Nanobody design against a bacterial isochorismatase-like domain-containing protein

The target was an isochorismatase-like domain-containing protein from bacteria.

Target sequence: MDDFSKTASILIGFQNNYFLPKGILYDEVEESSKITGVGENTLYLLTFCAEQFALVINTPIHFTQNYSELKNPIGILKVIAVGAFKAGSYGAQTIKQLDLFSNIIEVVFGKRSLNAFTHIGLAENIKKHATTNIILAGTVSSICIDSTVRTAVALGSNATILSDCTPRRTPFEQAFYREKVSLLYARVCQSNTFIKYWRDHE

Starting nanobody, numbered sequentially rather than by an antibody scheme: EVQLVESGGGVVQPGRSLRLSCAASGFTISNSWMHWVRQAPGKGLEWIGNIQTDGKTAYNPSLKSLVTISRDDSTNTLYLQMNSLRAEDTAIYYCARVDVSFGFDEYWGKGTLVTVSS

In silico complex, binder last:
Amino acid sequence: MDDFSKTASILIGFQNNYFLPKGILYDEVEESSKITGVGENTLYLLTFCAEQFALVINTPIHFTQNYSELKNPIGILKVIAVGAFKAGSYGAQTIKQLDLFSNIIEVVFGKRSLNAFTHIGLAENIKKHATTNIILAGTVSSICIDSTVRTAVALGSNATILSDCTPRRTPFEQAFYREKVSLLYARVCQSNTFIKYWRDHE
Amino acid sequence: EVQLVESGGGVVQPGRSLRLSCAASGFTISNSWMHWVRQAPGKGLEWIGNIQTDGKTAYNPSLKSLVTISRDDSTNTLYLQMNSLRAEDTAIYYCARVDVSFGFDEYWGKGTLVTVSS
């Protein structure tokens, strides 16, 4: 049984590069976000967290101006290195909609890779709060979410991925990860199911 | 175009009640989630609560016993009722239509100042 007093929601990639039309990575998540209602589902989750004073940790992706963290970028990292998530850029800013919940959101800056634990203080923050359960929302399920969750589980956390708060690149990618991959190491459920589970076990 | 105009602020004594209004134009408020947020001098934004499209409300737990959010669909107006006001309730109060969705429409009023002092 989960100890919800030791639970944190970890937000990844809720930034202008993913969610505004001019964002470099907007096309990665647009279709799935509209179809699943990611925005509304995330708003519902954040409202619930605010009602509970439940911990929310925002882990915005930031790279240095010269991308010195990326030694030999390939794939998506090479695309990122052309200008995505550069520190100080508009695209690296967290979406303004999170500002209304700023009283419950802690920011752990400087996610410098496909993994929220790399080169930042997320592990220290989790230890500071004695967090044993993590809830993941954000972009994108097969990349940053998958990498971050596997690290969290390896470090001893229980993990839940909110499938309706984690947009995908394609329907195949979504179904494959949801049905065949993520459940091997984490719970996968919709936000309303998880909130009901939380309320039933408070 | 979309506008939100807060009113009802002013100077009030501790222990009194106050009702703030937010008149909306350019959209129907019952079709959106509507929020109240405040900012005390020198502090960050504090979420007070919201009213959802189905009429359900959610509140900041530290304020839940002191505030009530409602709306009047016939006048397209959002309300914040505040009771037992304290000096720490001194702040600029904003209403907002804010969605966490793509193509974001984010509309905030200019705010109304509430000062709680003897």
């Amino acid at each position: 049984m989960d100890d919800f007093s030791k639970t944190a929601s970890i937000l990844i990639g809720f930034q202008n590069n993913y969610f505004l039309p001019k964002g470099i990575l907007y096309d990665e998540v647009e279709e799935s976000s509209k179809i699943t209602g990611v925005g509304e589902n995330t708003l519902y989750l954040l409202t619930f967290c605010a009602e509970q004073f439940a911990l929310v940790i925002n882990t915005p992706i930031h790279f240095t101006q010269n991308y010195s963290e990326l030694k030999n970028p390939i794939g998506i990292l090479k695309v990122i290195a052309v200008g995505a998530f550069k520190a100080g850029s508009y695209g690296a800013q967290t979406i303004k909609q999170l500002d209304l919940f700023s009283n419950i959101i802690e920011v752990v800056f400087g996610k410098r890779s496909l993994n929220a634990f790399t080169h930042i203080g997320l592990a220290e923050n989790i230890k500071k709060h004695a967090t044993t359960n993590i809830i993941l929302a954000g972009t994108v399920s097969s990349i940053c979410i998958d990498s971050t969750v596997r690290t969290a589980v390896a470090l001893g956390s229980n993990a839940t991925i909110l499938s309706d708060c984690t947009p995908r690149r394609t329907p195949f990618e979504q179904a494959f990860y949801r049905e065949k991959v993520s459940l091997l190491y984490a719970r996968v459920c919709q936000s309303n199911t998880f909130i009901k589970y939380w309320r039933d076990h408070e | 175009e979309v506008q939100l105009v807060e009113s009802g602020g002013g100077v009030v004594q501790p222990g009194r009640s106050l009702r703030l209004s937010c008149a909306a134009s350019g959209f129907t408020i019952s079709n959106s989630w509507m929020h109240w947020v405040r900012q005390a001098p020198g502090k960050g934004l504090e979420w007070i609560g919201n009213i959802q499209t189905d009429g359900k409300t959610a509140y900041n737990p530290s304020l839940k016993s002191l505030v009530t959010i409602s709306r009047d669909d016939s006048t397209n107006t959002l309300y914040l009722q505040m009771n037992s006001l304290r000096a720490e309730d001194t702040a600029i109060y904003y209403c907002a239509r804010v969605d966490v969705s793509f193509g974001f429409d984010e509309y905030w009023g200019k705010g109304t100042l509430v000062t709680v002092s003897s």

Nothing here was measured; every structure and outcome was a computed prediction.

The first candidate made the CDR3 changes F102Y and E106H. F102 lay against target F19, Y26, V29 and S33, and E106 against target K96. Checked in silico, the pair looked like a wash and was not kept. H106 still met K96, but Y102 touched only target S33 and K34, and binder W47 and V100 lost target L100 and L43, respectively, at no apparent net cost.

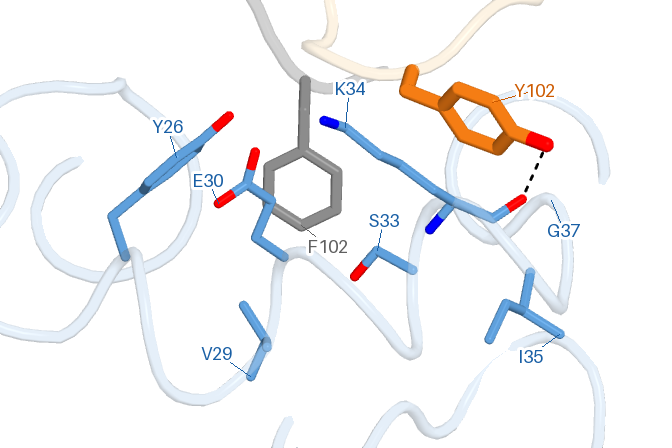
F102Y near target Y26, V29, S33 and K34, with the old side chain gray, the new one orange and target residues blue. In every panel, a dashed line is a polar contact in that particular model; some don't hold up in repeat predictions, and the text doesn't count them.

Next came A58K in CDR2 and V100T in CDR3. A58 touched target E51, and V100 touched target L43. When these changes were modeled, the complex was destabilized, and both were dropped. K58 formed a salt bridge with E51 but approached target R199, while T100 traded L43 for packing and a backbone hydrogen bond with target E40. Repulsion from R199 may have offset the salt bridge.

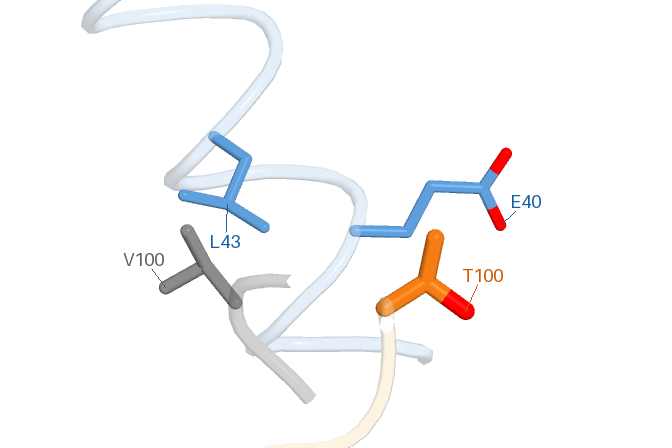
V100T near target E40 and L43, with the old binder laid onto the new pose.

T57I in CDR2 was paired with F104V in CDR3. T57 only grazed target E51, whereas F104 rested on target F19, L20, I95 and Q97. The result was predicted to be a better binder and became the working design. I57 remained marginal, and V104 merely brushed Q97. Binder F102, however, now occupied a largely hydrophobic pocket formed by target F14, F19, G39, T42, I95 and Q97. Removing one ring may have made room for the other, although neither change was tested alone.

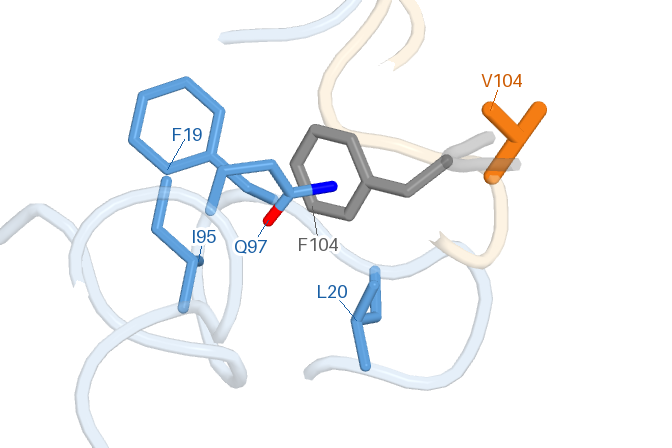
F104V near target F19, L20, I95 and Q97.

V100P and G103N both altered CDR3. V100 contacted target L43 and E40, with a backbone hydrogen bond to the latter, and G103 skimmed target F19, L20 and P21. This variant was predicted to bind less tightly than the working design and was set aside. P100 kept the hydrogen bond but lost L43, and the new asparagine made only glancing contacts. Proline's rigidity or the loss of glycine's flexibility may have strained the loop without compensation.

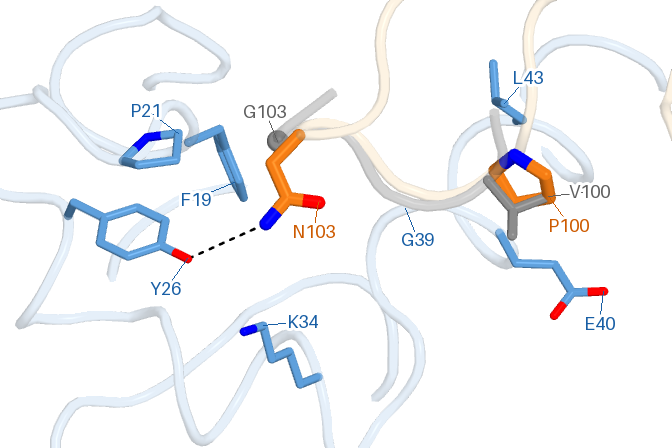
V100P and G103N near target P21, Y26, K34, E40 and L43.

Another candidate combined W33Y in CDR1 with Q52Y in CDR2. W33 sat on target L43 and Y44, and binder Q52 lightly touched target Y44 and T47. The variant suffered a large loss of predicted affinity and was discarded. It could not be placed reliably on the target, so its contacts were unknown. Losing the broad tryptophan ring and crowding at position 52 were both plausible causes.

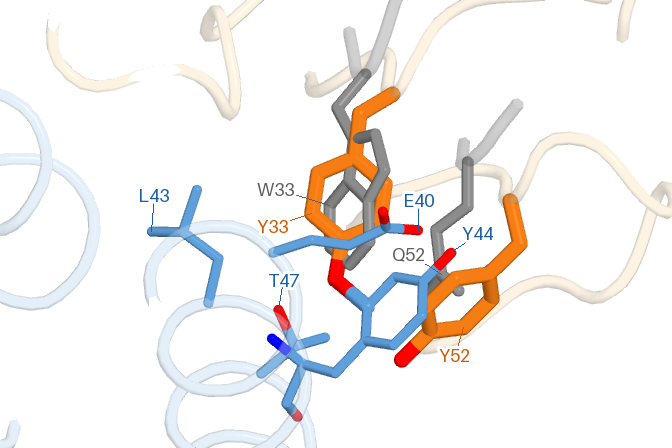
W33Y and Q52Y with target E40, L43, Y44 and T47.

A58V and F102I replaced the CDR2 alanine beside target E51 and the CDR3 ring in the pocket. In silico, this looked like a major downgrade, and the working design stood. V58 added contact with target T47, but I102 reached only target F19, and binder K56 came near the like-charged target R199. Emptying the pocket seemed the likeliest cause, though the changes were not separated.

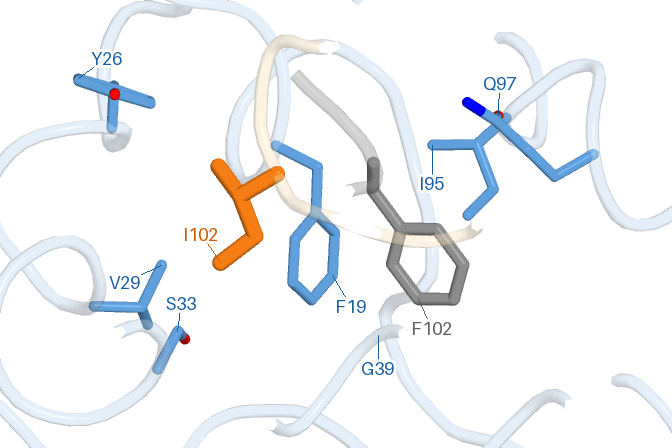
F102I near target F19, G39, I95 and Q97.

T53L and I57P both fell in CDR2, where T53 had no lasting target contact and I57 just reached target E51. Modeling gave a less stable complex, so neither was retained. Neither new residue engaged the target, and the contacts did not explain the decline. Proline may have disturbed the local backbone.

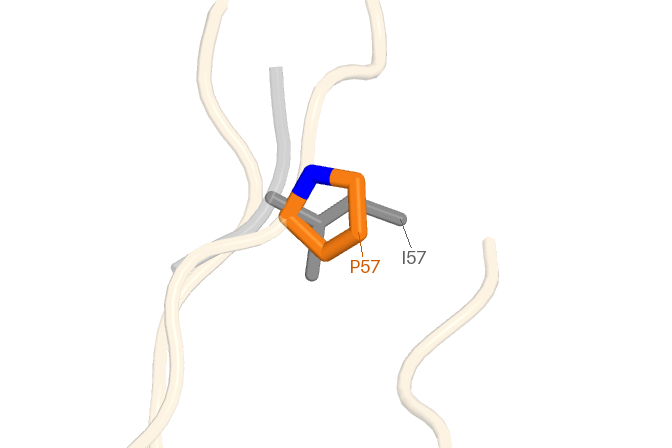
I57P, with no target residue close enough to be drawn.

T53K and V100E changed the same free CDR2 threonine and the CDR3 valine on target E40 and L43. The candidate was predicted to be on par with the working design, which stayed in place. K53 formed a salt bridge with E40, and binder W33 gained packing and a hydrogen bond there. E100 kept the backbone bond but lost L43 and put a negative charge beside E40, so gains and penalties may have canceled.

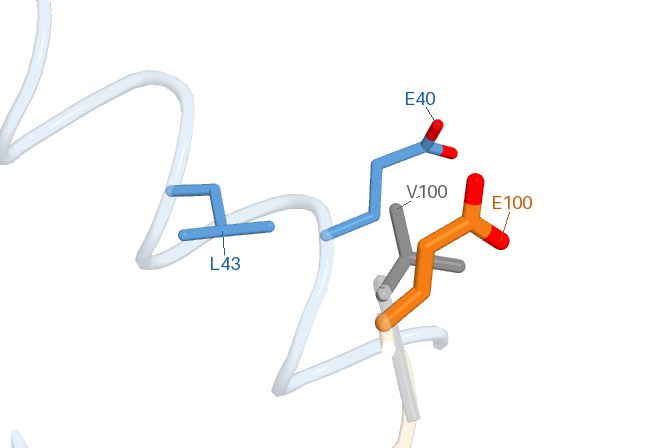
V100E near target E40 and L43.

Y59K in CDR2 came with V98I in CDR3. Y59 hardly touched target E51, while V98 leaned on target Q97 and L100. Computed binding was far weaker than for the working design, and the pair was rejected. Both positions kept their contacts, but framework W47 lost its backbone hydrogen bond to target N103. That suggested an indirect disturbance, which could have come from either change.

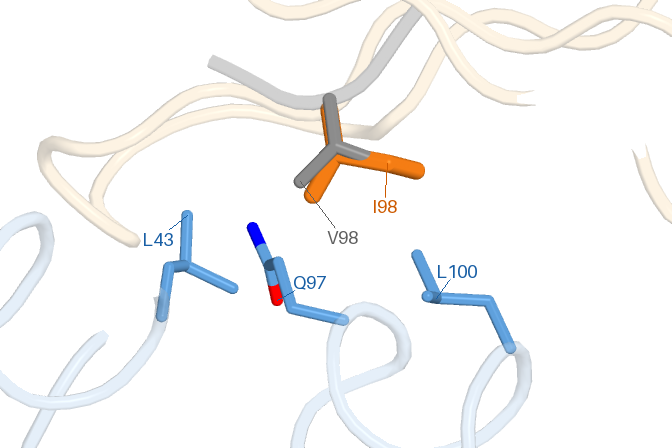
V98I near target L43, Q97 and L100.

F102K and G103N replaced the CDR3 pocket ring and the glycine that skirted target F19, L20 and P21. The variant lost predicted affinity and was not carried forward. The asparagine hydrogen-bonded to target Y26 and binder V104 reached F19, but K102 found no stable partner and binder V100 lost its backbone bond to target E40. A charged lysine was probably a poor substitute for a ring in hydrophobic surroundings.

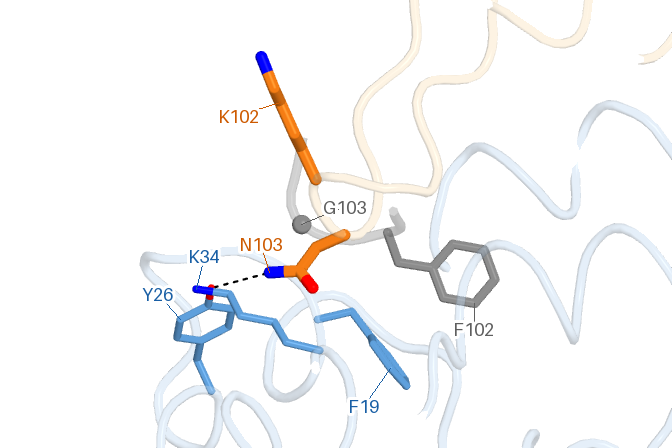
F102K and G103N near target F19, Y26 and K34, with the old binder laid onto the new pose.

G103D changed that lightly engaged glycine alone. Checked in silico, it looked like an upgrade and joined the working design. D103 nestled against target P21 and Y26, hydrogen-bonded to Y26 and formed a salt bridge with target K34. Binder W33 also gained contact with target E40. The negative charge, which asparagine lacked, plausibly helped, although asparagine had only been tried alongside other changes.

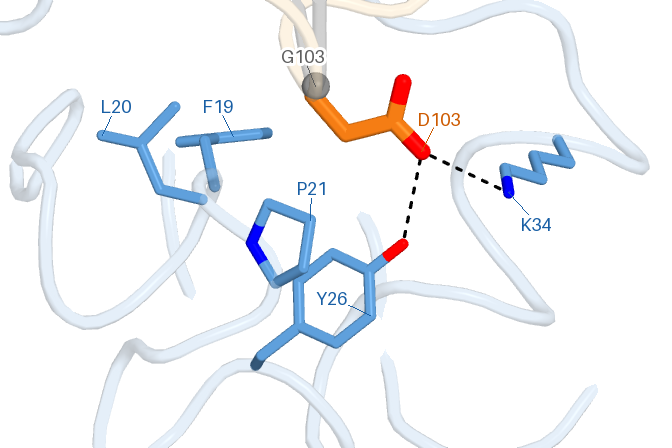
G103D near target F19, P21, Y26 and K34.

N50I replaced a CDR2 asparagine that hydrogen-bonded to target T47. When it was modeled, the complex was strongly destabilized, so N50 stayed. I50 scarcely reached T47, and framework L45, W47 and S62 lost contact with target D99, F101 and F53, respectively. An isoleucine side chain cannot hydrogen-bond, and the missing bond or the branched shape probably unsettled this whole face.

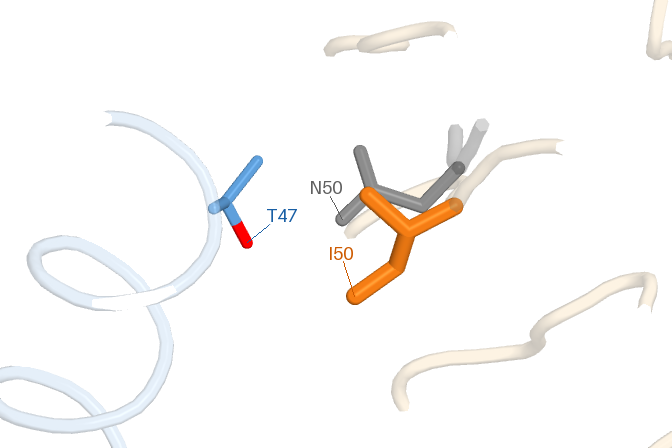
N50I beside target T47.

E106Q removed the charge from the CDR3 residue lying against target K96. The prediction put it level with the working design, and it was not adopted. Q106 still touched K96, suggesting that the charge was not essential. Binder D103 came near the like-charged target E30, and V104 lost a backbone hydrogen bond it had by then formed with target Q97, without evident net effect.

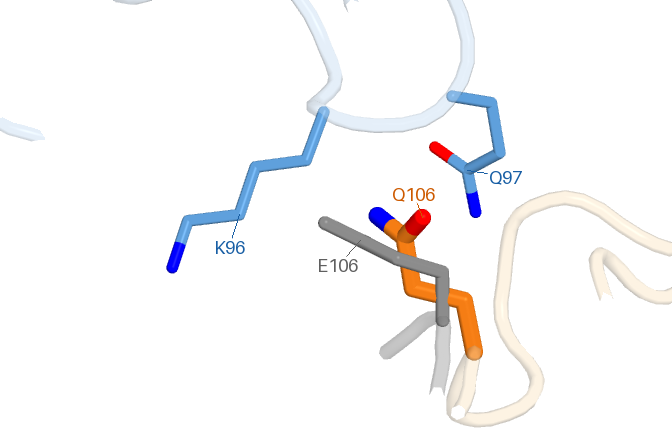
E106Q near target K96 and Q97.

V104W and E106L were tried together in CDR3, where V104 had that backbone bond to target Q97 and E106 touched target K96. This variant was predicted to bind more tightly and became the working design. W104 kept the bond and filled the pocket, contacting target F14, G39, T42, L43, I95 and Q97, while F102 now lay on target Y26, E30, S33 and K34. L106 spanned target K96, Q97 and L100. The added hydrophobic burial apparently outweighed binder V98 losing Q97 and L100, and V100 losing its backbone bond to target E40.

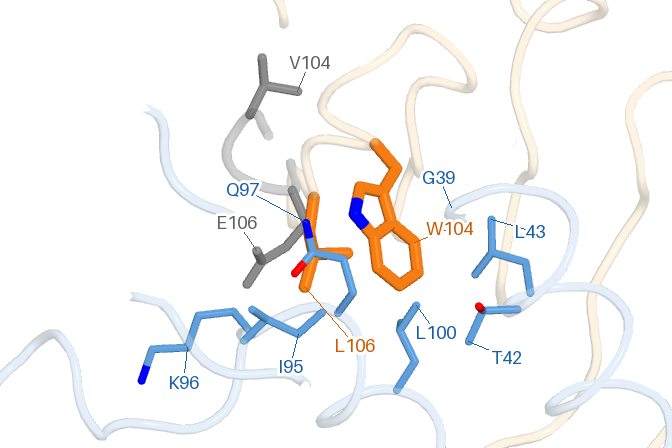
V104W and E106L near target T42, L43, I95, K96, Q97 and L100, with the old binder laid onto the new pose.

L106T altered the CDR3 leucine lying across target K96, Q97 and L100. The variant lost affinity in the prediction, so leucine was retained. T106 only brushed K96 and Q97. Binder W104 exchanged target L43 for F19 and V38, and L45 gained a backbone hydrogen bond to target S102. Threonine was probably too short and polar for this patch, implying that leucine contributed in its own right.

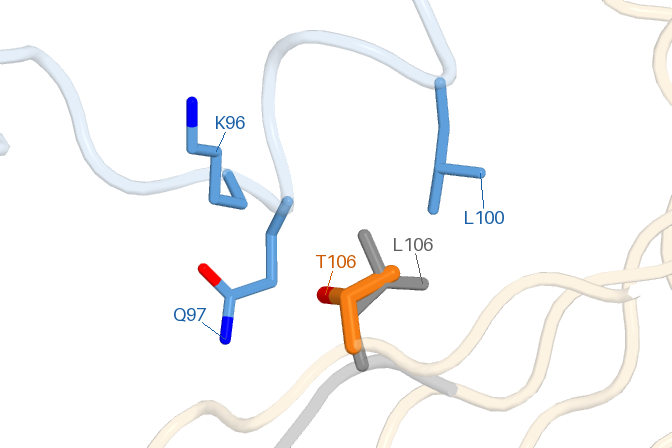
L106T near target K96, Q97 and L100.

T53S trimmed a CDR2 threonine that by now grazed target E40. In silico it looked like a wash, and the working design was unchanged. S53 hydrogen-bonded to E40, while binder L45 and D103 regained hydrogen bonds to target S102 and Y26, respectively. These bonds may have done little more than replace bonds to water.

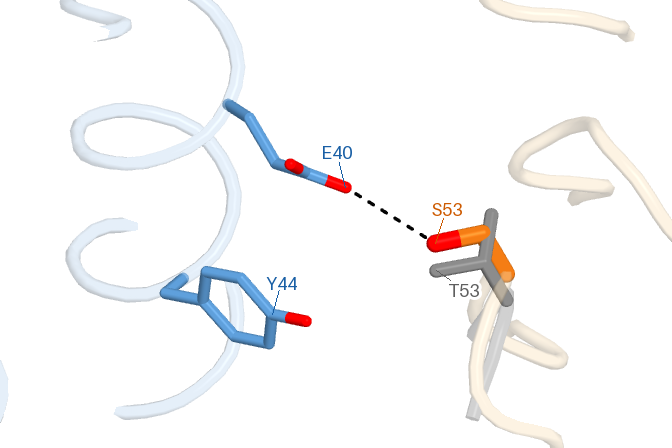
T53S near target E40 and Y44.

The best design overall carried T57I, G103D, F104W (by way of valine) and E106L. It was predicted to bind far better than the start, with a confidently modeled interface.

Final sequence: EVQLVESGGGVVQPGRSLRLSCAASGFTISNSWMHWVRQAPGKGLEWIGNIQTDGKIAYNPSLKSLVTISRDDSTNTLYLQMNSLRAEDTAIYYCARVDVSFDWDLYWGKGTLVTVSS

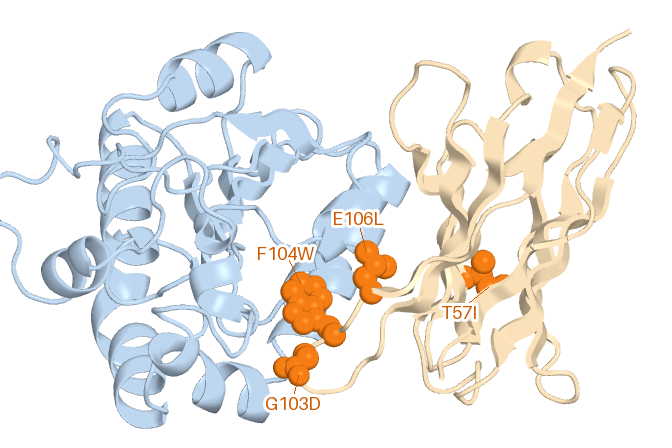
The whole final complex, with the target pale blue, the binder pale orange and side chains that differ from the start as orange spheres.

The predictions favored a large CDR3 aromatic in the pocket around target F14, T42 and I95, supplied first by F102 and then by W104, with F102 moving beside target Y26. At binder position 106 they preferred leucine to threonine for covering target K96, Q97 and L100. Aspartate at binder position 103 helped when introduced, although its contacts were not steady in the final complex.

The rest of the predicted interface relied on polar N50 bonding to target T47, aromatic W33 on target E40, L43 and Y44, and framework W47 on target T47, A50, L100 and F101. Binder H35 and W108 also covered L100, while A58, N60, P61 and S62 lined the patch at target E51 and F53. Isoleucine at binder position 50 was strongly disfavored. On the weaker evidence of paired changes, the predictions also argued against non-aromatic residues at 102, proline at 57 or 100, larger residues at 58, W33Y with Q52Y, and Y59K with V98I. Extra polar bonds from position 53 to target E40 brought no clear predicted gain.